# A minibinder on a bacterial N-acetyltransferase

The starting design is an 85-residue minibinder that pairs a short strand with a strand of its target, a bacterial N-acetyltransferase, and lays its first helix across the neighbouring surface.

Target sequence: MSELSAALARITGDSGRSSFDPNDVRGSRACFLVARDETGHALGCGALRPLAADIAEVKRMYARPEMRGVGAAILAHLETAAAGYGYQAIRLETRLVNVRAVAFYQRHGYRRIPNYGRYAGRPEAVCFEKRLSRPR

Starting binder: MKIEQNPALAKLFFKLDDLYDKIEDQGGNFPDPGKLVEKLYDFAMKYAKDEGVDDDVILILFAVLDAYLDDIKEEIEEEKKKKKK

In silico complex, binder last:
């Protein structure tokens, strides 16, 4: 029925709205990437959106753990996009218990920072930052 | 491997991600994991139909929700272990 819809509406304050305008993303300095294999099977995804004027946020970075290189490829594309939009840094959050994700971001030059925004006061979250260009 | 932007799906992705974050902020208590997955699927399909987006939206949404589904699977398995004891 609509039990989930009612719960989601109560959480979001948005009841019954079903339409998104895809143009809301265009020109917003945001993107959504999907990686696929040759058979069309989705291997991973990730999104980039503004957090501040010069800081982008990577959201819901996912790559199948059994596949090598998918996460690195998606992250490289997101970093290239962030640089192309003019951001100076990327921030992201992952779960502290996701030790594979934590090691992955550290290996790719991300440094742990204090939890920001909605993650403040959430001990299960771990936040990272990577600067995209050298200071001028 | 092929990596592409999908602007038409970006807004749906951010909406689902925002809804997931709000549920998580309330402690992540899902009353019935199977029903939750079904309702998220129905929501995504309704959006895709209403917005006329690509037939691939379902595959992409399942890929996006895969980590969420893994969390639900782990909660179900933990409950099964408690009930067997």
């Amino acid at each position: 029925m609509s039990e989930l819809s009612a719960a989601l509406a109560r959480i979001t304050g948005d009841s019954g709205r079903s339409s998104f305008d895809p143009n809301d993303v265009r020109g917003s300095r945001a993107c959504f990437l999907v990686a696929r294999d040759e058979t069309g099977h989705a291997l991973g995804c990730g999104a980039l959106r503004p957090l501040a004027a010069d800081i982008a946020e990577v959201k819901r970075m996912y790559a199948r753990p059994e596949m090598r290189g998918v996460g690195a490829a998606i992250l490289a594309h997101l970093e290239t996009a962030a640089a192309g939009y003019g951001y100076q840094a990327i921030r992201l959050e992952t779960r502290l218990v996701n030790v594979r994700a934590v090691a992955f971001y550290q290996r790719h030059g991300y440094r742990r920072i204090p939890n920001y925004g909605r993650y403040a006061g959430r001990p299960e979250a771990v936040c990272f930052e990577k600067r995209l260009s050298r200071p001028r | 491997m092929k990596i592409e932007q999908n602007p038409a799906l970006a807004k749906l992705f951010f909406k689902l991600d925002d809804l997931y974050d709000k549920i998580e902020d309330q402690g992540g208590n899902f009353p019935d994991p199977g029903k939750l997955v079904e309702k998220l699927y129905d929501f995504a399909m309704k959006y895709a139909k209403d917005e006329g987006v690509d037939d691939d939206v379902i595959l992409i949404l399942f890929a996006v929700l895969d980590a969420y589904l893994d969390d639900i699977k782990e909660e179900i398995e933990e409950e099964k272990k408690k009930k067997k004891k």

Binder Lys2, Glu4 and Asn6 form backbone hydrogen bonds with target Arg36, Val34 and Phe32. Along the first helix, binder Phe13 rests on target Phe32, while acidic side chains pair with target Lys59, Arg60, Arg95, Arg118 and Arg122. The third helix touches target Val34 and Cys45.

All structures and outcomes here are computed predictions, with no binding measurements behind them. Each round edits the parent sequence, meaning the best design so far.

## The acidic stretch and its neighbours

Round 1 puts aspartate in place of binder Glu24, which pairs with target Arg95 and hydrogen-bonds to Arg122. Computed against the parent sequence, binding is about flat, and the edit is dropped. Asp24 forms a salt bridge with target Arg122 instead, perhaps a fair exchange.

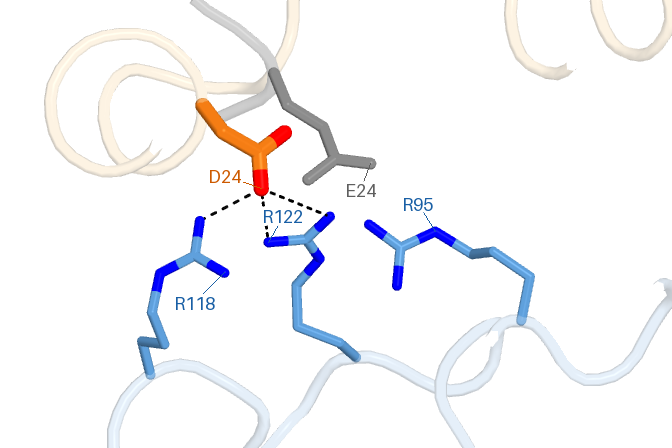
Aspartate (orange) in place of binder Glu24 (gray), with target Arg95, Arg118 and Arg122 (blue). In every panel, a dashed line is a polar contact in that particular model; the text goes by what most predictions agree on, which may be fewer bonds.

Round 2 puts valine in place of binder Ile3, which touches target Leu33, Ala35, Ala73, Ile74 and His77, and glutamate in place of Tyr20, which rests on target Arg60. In predicted binding, this is a large improvement, and both edits carry forward. The binder shifts, Val3 keeps target Leu33, Ala35 and His77, and Glu20 pairs with target Arg118. Another acid plausibly suits this basic patch, though neither edit is tested alone.

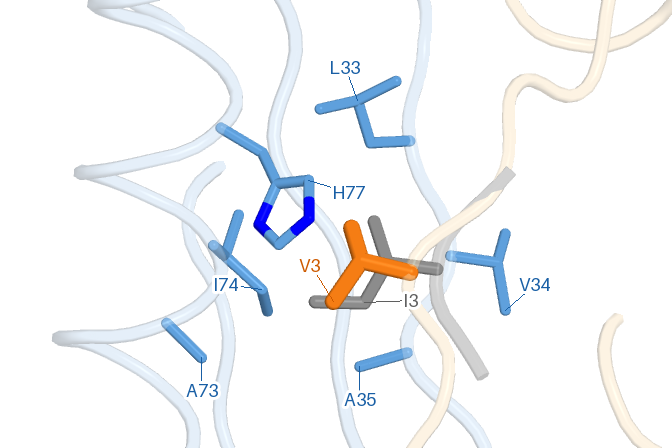
Valine in place of binder Ile3, with target Leu33, Ala35 and His77.

Round 3 puts tyrosine in place of binder Asp17, salt-bridged to target Arg49, Lys59 and Arg60, and isoleucine in place of Asp56, against target His41 and Ala42. The binder is predicted to hold far less firmly. It cannot be placed reliably; losing Asp17's charge pairing is one possible cause.

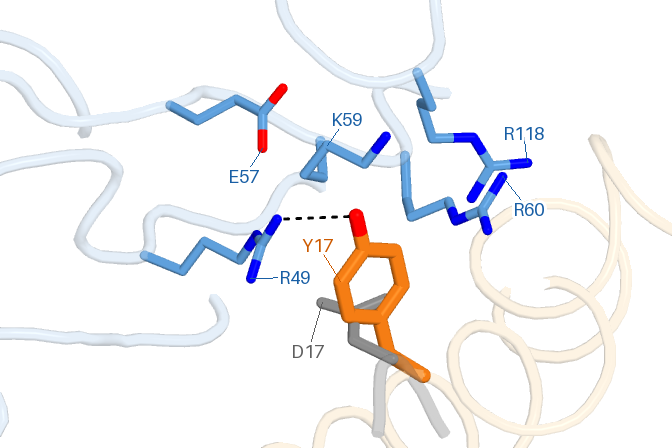
Tyrosine in place of binder Asp17, with target Arg49, Lys59 and Arg60.

Round 4 puts asparagine in place of binder Gln26, which grazes target Arg10. Predicted affinity is reduced. The shorter amide brushes target Ile11, and such marginal contacts leave the decline unexplained.

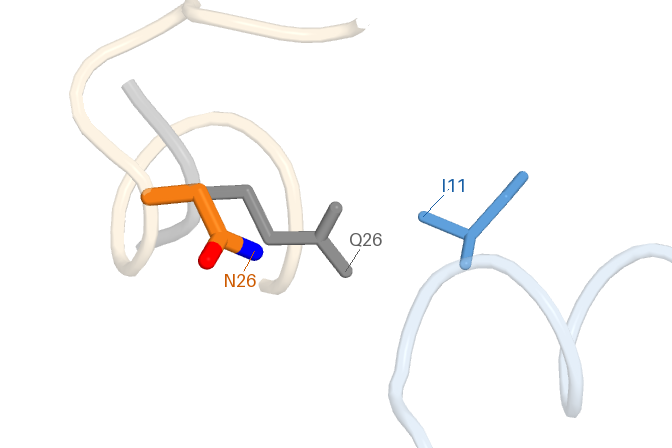
Asparagine in place of binder Gln26, with target Ile11.

## Around the paired strands

Round 5 puts tryptophan in place of binder Leu36, on the second helix against target Leu4, and phenylalanine in place of Asp56, on the third against target His41 and Ala42. The modelled outcome is a steep decline. Trp36 finds no lasting partner, while Phe56 keeps target Ala42. The added bulk may explain why the binder moves.

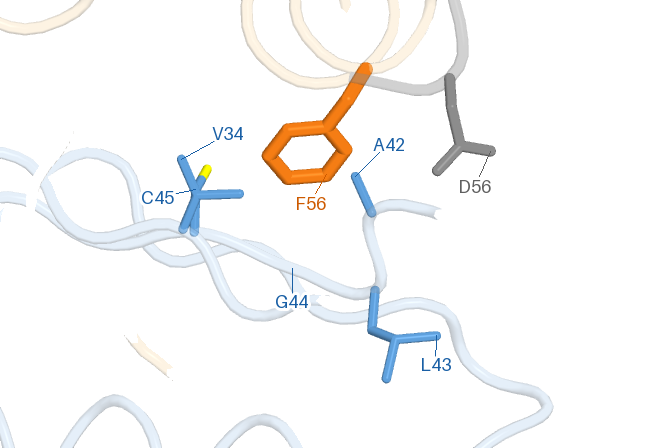
Phenylalanine in place of binder Asp56, with target Val34, Ala42 and Cys45.

Round 6 puts leucine in place of binder Ala10, early in the first helix against target Cys31 and Phe32. The computed result is positive for binding, and Leu10 joins the parent sequence. It also reaches target Val25 and Ala30, while binder Phe13 gains target Ala47, Arg49 and Lys59. Leucine probably fills nonpolar space that alanine leaves open.

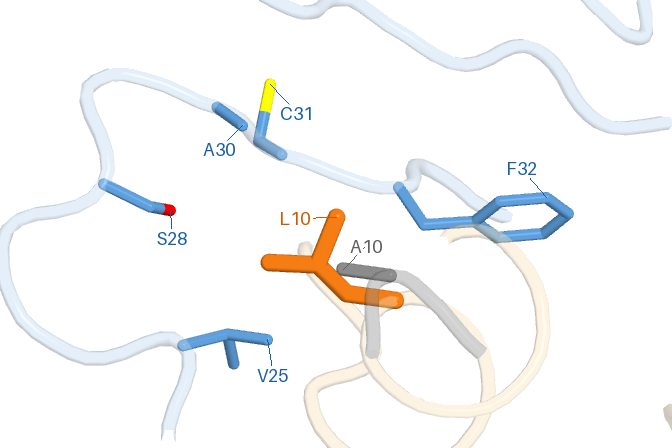
Leucine in place of binder Ala10, with target Val25, Ala30, Cys31 and Phe32.

Round 7 puts leucine in place of binder Met1, nestled among target Ala35, Leu43, Val70 and Ala73, and isoleucine in place of Leu9, on target Phe32. Predicted binding takes a step backward. Ile9 keeps its partner, but Leu1 only skims the target, suggesting that flexible, unbranched methionine fits better.

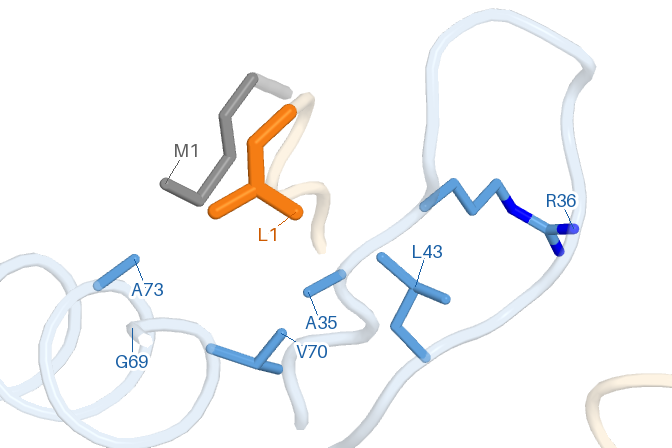
Leucine in place of binder Met1, with target Ala35, Leu43, Val70 and Ala73.

Round 8 puts serine in place of binder Asp56, now paired with target Arg36. The binder is expected to hold about as firmly, so the parent sequence stands. Ser56 touches target Val34, and binder Asp54 takes over the salt bridge, which may compensate.

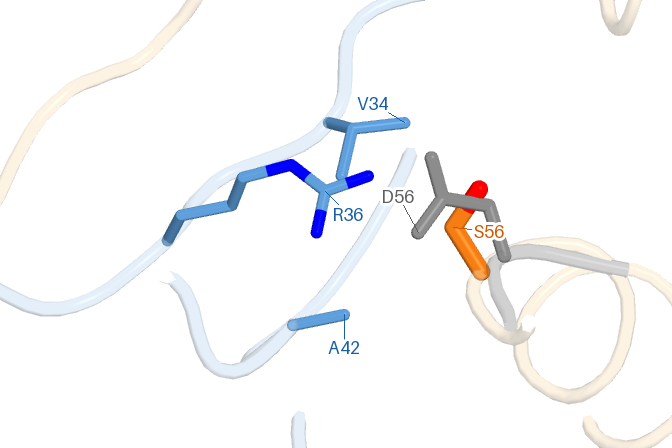
Serine in place of binder Asp56, with target Val34, Arg36 and Ala42.

Round 9 puts valine in place of binder Glu4, whose backbone hydrogen-bonds to target Val34. Computed affinity is reduced. That bond survives, but the binder shifts and its Leu59 leaves target Ala42 and Gly44. Valine usually suits strands, and the local contacts offer no explanation.

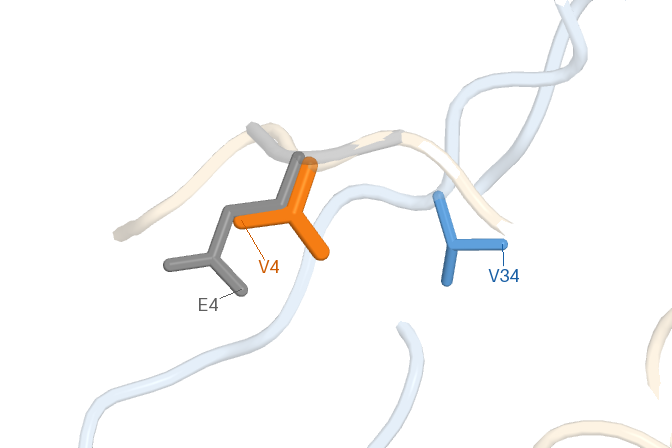
Valine in place of binder Glu4, with target Val34.

## The first helix and the loop beyond

Round 10 puts alanine in place of binder Leu9, on target Phe32, and leucine in place of loop residue Phe30, on target Arg122. The predicted outcome is a decline. Ala9 retains its contact while Leu30 has no stable one, so lost loop packing may contribute.

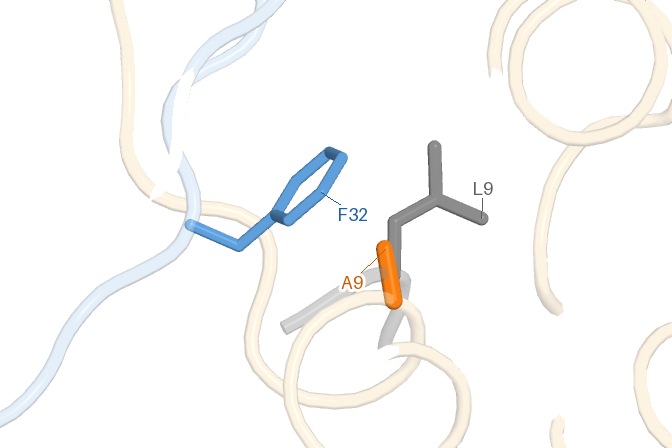
Alanine in place of binder Leu9, with target Phe32.

Round 11 puts valine in place of binder Leu10, which covers target Val25, Ala30, Cys31 and Phe32, and isoleucine in place of Leu16, which grazes target Arg60. Against the parent sequence, the computed effect on binding is negative. Ile16 remains peripheral, and Val10 keeps only target Cys31, probably lacking leucine's reach.

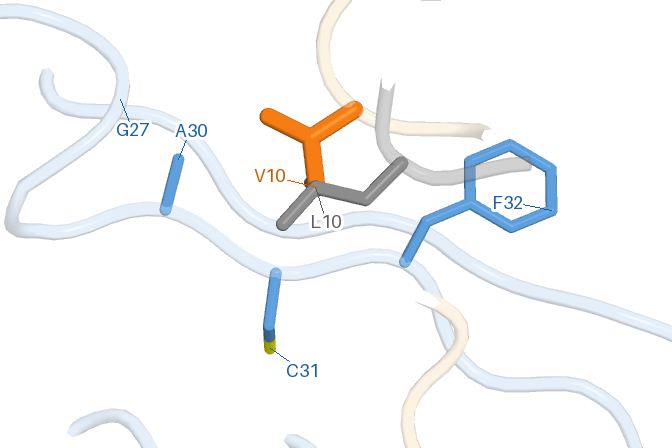
Valine in place of binder Leu10, with target Ala30, Cys31 and Phe32.

Round 12 repeats isoleucine in place of binder Leu16 and adds methionine in place of Phe14, which contacts target Phe20, Val25, Ser28, Ala30 and Arg49. In modelled binding, this is a step backward. Met14 merely brushes target Val25 and Ser28. Losing the broad ring may matter, as may isoleucine's weaker preference for helices.

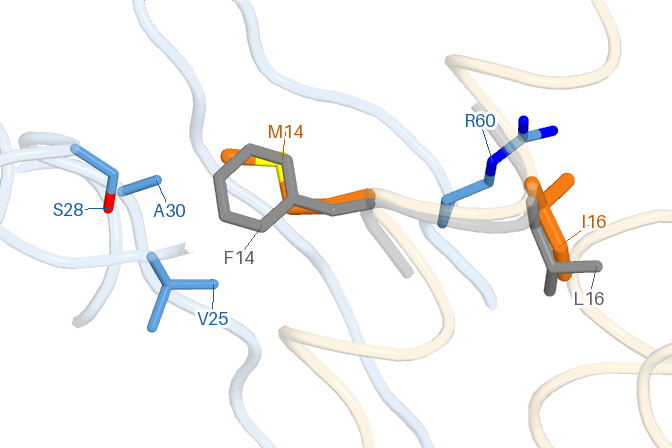
Methionine and isoleucine in place of binder Phe14 and Leu16, with target Val25, Ser28 and Arg60.

Round 13 puts alanine in place of binder Leu9, glutamine in place of Lys11, isoleucine in place of Lys15 and proline in place of Phe30. Leu9 and Phe30 rest on target Phe32 and Arg122 respectively, and both lysines graze target Pro22. The binder is predicted to hold less firmly. Ala9 keeps its partner and Ile15 meets target Phe20, but Gln11 and Pro30 lack steady contacts. No single cause can be isolated.

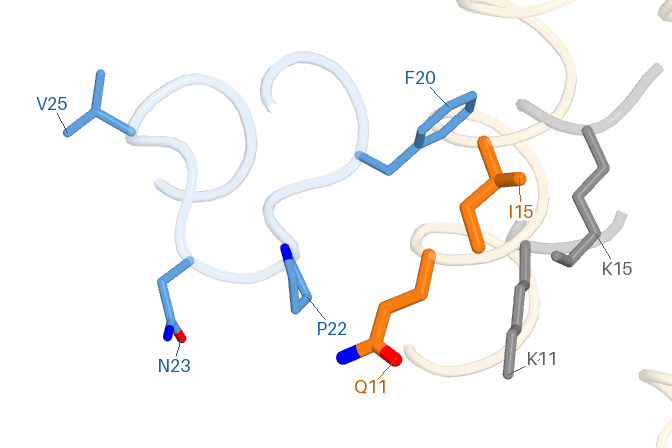
Isoleucine and glutamine in place of binder Lys15 and Lys11, with target Phe20, Pro22 and Val25.

Round 14 puts alanine in place of binder Leu9, glycine in place of both Asp18 and Asp32, and lysine in place of Asp50. Only Leu9 has a steady partner, target Phe32. Predicted affinity is improved, and all four edits carry forward. Their own contacts are unchanged, but the binder resettles: Asp54 pairs with target Arg36, and Asp56 hydrogen-bonds to the backbone of target Ala42. Altered charge or flexibility may help, though no edit earns individual credit.

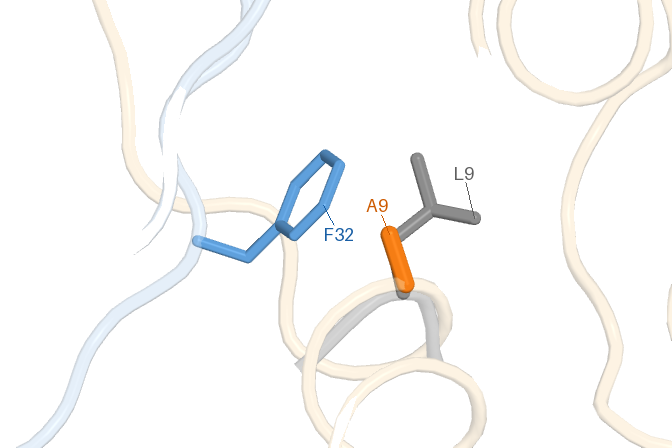
Alanine in place of binder Leu9, with target Phe32.

Round 15 puts glutamate in place of binder Leu10, Asp21 and Asp42, and aspartate in place of Glu24. Leu10 covers target Ala30, Cys31 and Phe32; Asp21 and Glu24 pair with target Arg118 and Arg122; Asp42 has no regular partner. The computed outcome is a sharp decline, with no dependable binding arrangement. Placing a charge against leucine's nonpolar patch is a likely contributor.

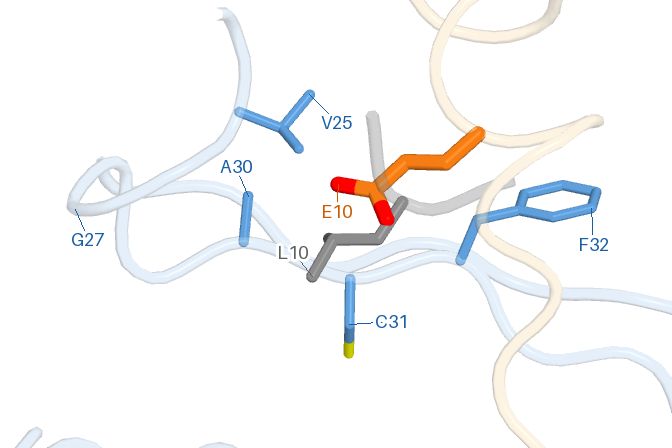
Glutamate in place of binder Leu10, with target Ala30, Cys31 and Phe32.

Round 16 tests isoleucine alone in place of binder Lys15, which lies against target Pro22. The computed result is strongly negative for binding. Ile15 meets target Leu8, and binder Asp71 loses its packing against target Asn98. The new nonpolar side chain may draw the binder into a poorer position.

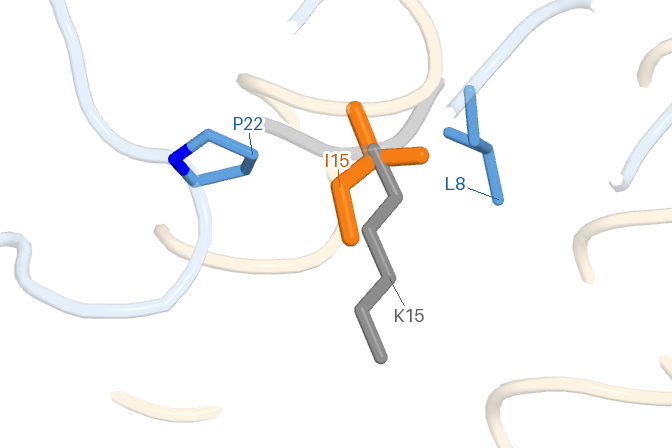
Isoleucine in place of binder Lys15, with target Leu8 and Pro22.

## The third helix

Round 17 puts aspartate in place of binder Glu75, which pairs with target Arg95 and touches Val97 and Glu124. Predicted binding takes a large step backward. Asp75 pairs with target Arg122 but sits close to target Glu124, so the shorter acid probably suffers repulsion.

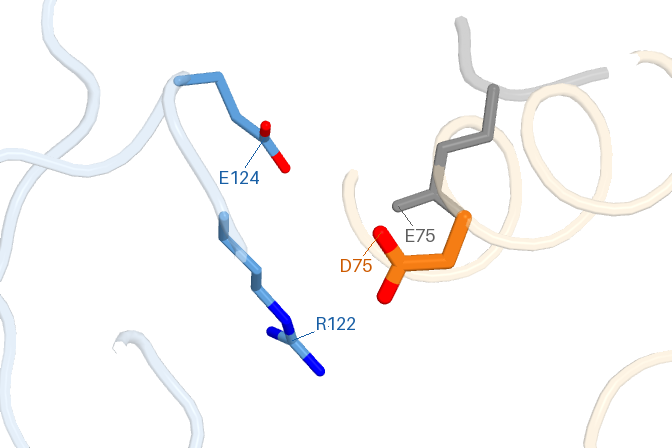
Aspartate in place of binder Glu75, with target Arg122 and Glu124.

Round 18 puts valine in place of binder Ile60, seated among target Ala42, Gly44, Cys45, Tyr62 and Arg64, and tyrosine in place of Asp71, which touches target Arg95 and Val97 and hydrogen-bonds to Asn98. The binder is expected to hold far less firmly. It shifts, leaving Val60 on target Phe32 and Tyr71 on target Arg95. Either the lost packing or the lost hydrogen bond could be responsible.

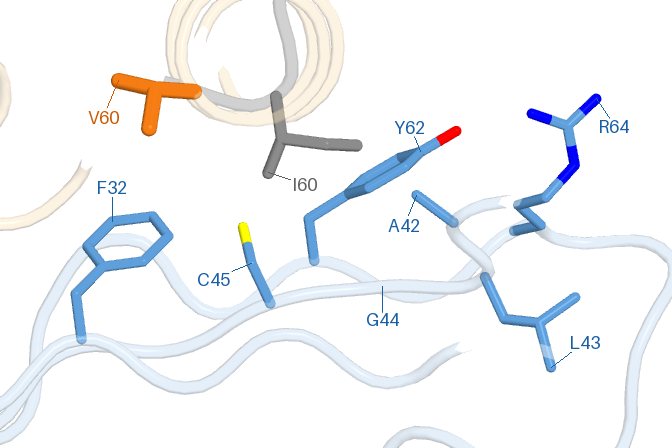
Valine in place of binder Ile60, with target Phe32, Ala42, Cys45 and Tyr62.

Round 19 puts threonine in place of binder Gln5, methionine in place of Gly18, glutamine in place of Leu40 and phenylalanine in place of Glu75. Gln5 touches target Cys31 and Leu33, Glu75 pairs with target Arg95, and the others lack steady partners. Predicted affinity is greatly reduced. Thr5 keeps only target Leu33, and the other new residues make no lasting contact. The missing salt bridge plausibly contributes.

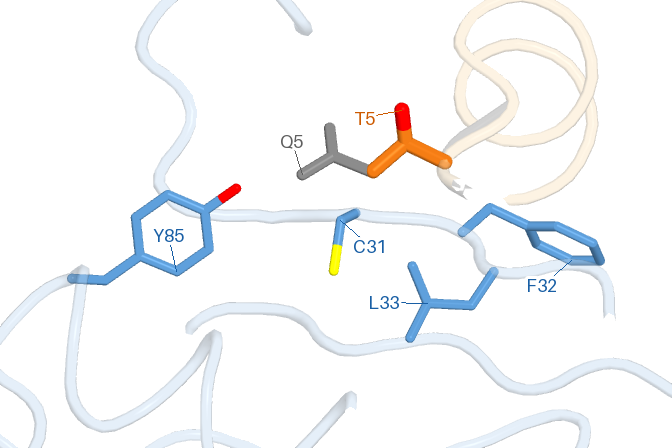
Threonine in place of binder Gln5, with target Cys31 and Leu33.

## The whole interface

The best design comes from round 14 and is predicted to bind far better than the start. It carries Val3, Ala9, Leu10, Gly18, Glu20, Gly32 and Lys50, and its interface is modelled with confidence.

Final binder: MKVEQNPAALKLFFKLDGLEDKIEDQGGNFPGPGKLVEKLYDFAMKYAKKEGVDDDVILILFAVLDAYLDDIKEEIEEEKKKKKK

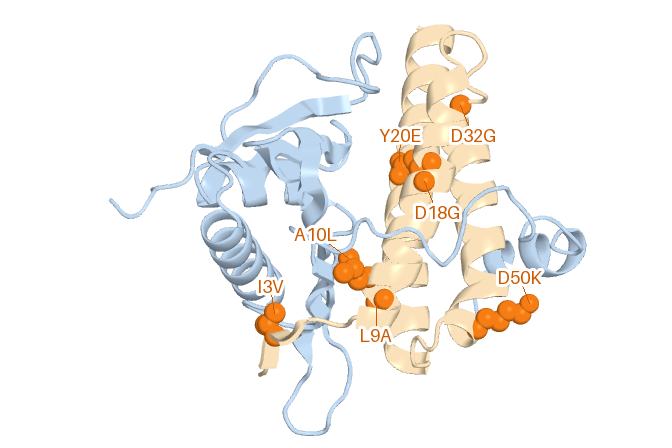
The final complex, with the target pale blue, the binder pale orange and side chains changed from the start as orange spheres.

The predictions favor a binder strand paired with the backbone of target Phe32, Val34 and Arg36, supported by fitted nonpolar side chains: binder Met1, Val3, Leu10, Phe13 and Ile60. Leucine at position 10 has the clearest individual support.

They also favor acids at binder positions 17, 20, 21 and 24, facing target Arg49, Lys59, Arg60, Arg118 and Arg122. On the third helix, they favor aspartate at 71 beside target Asn98 and glutamate at 75, long enough to reach target Arg95.

As single binder edits, valine at 4, isoleucine at 15, asparagine at 26 and aspartate at 75 are disfavored. Combined edits warn, less conclusively, against shrinking or charging position 10, removing the rings at 14 and 30, and putting bulky nonpolar residues at 56, where serine is tolerated.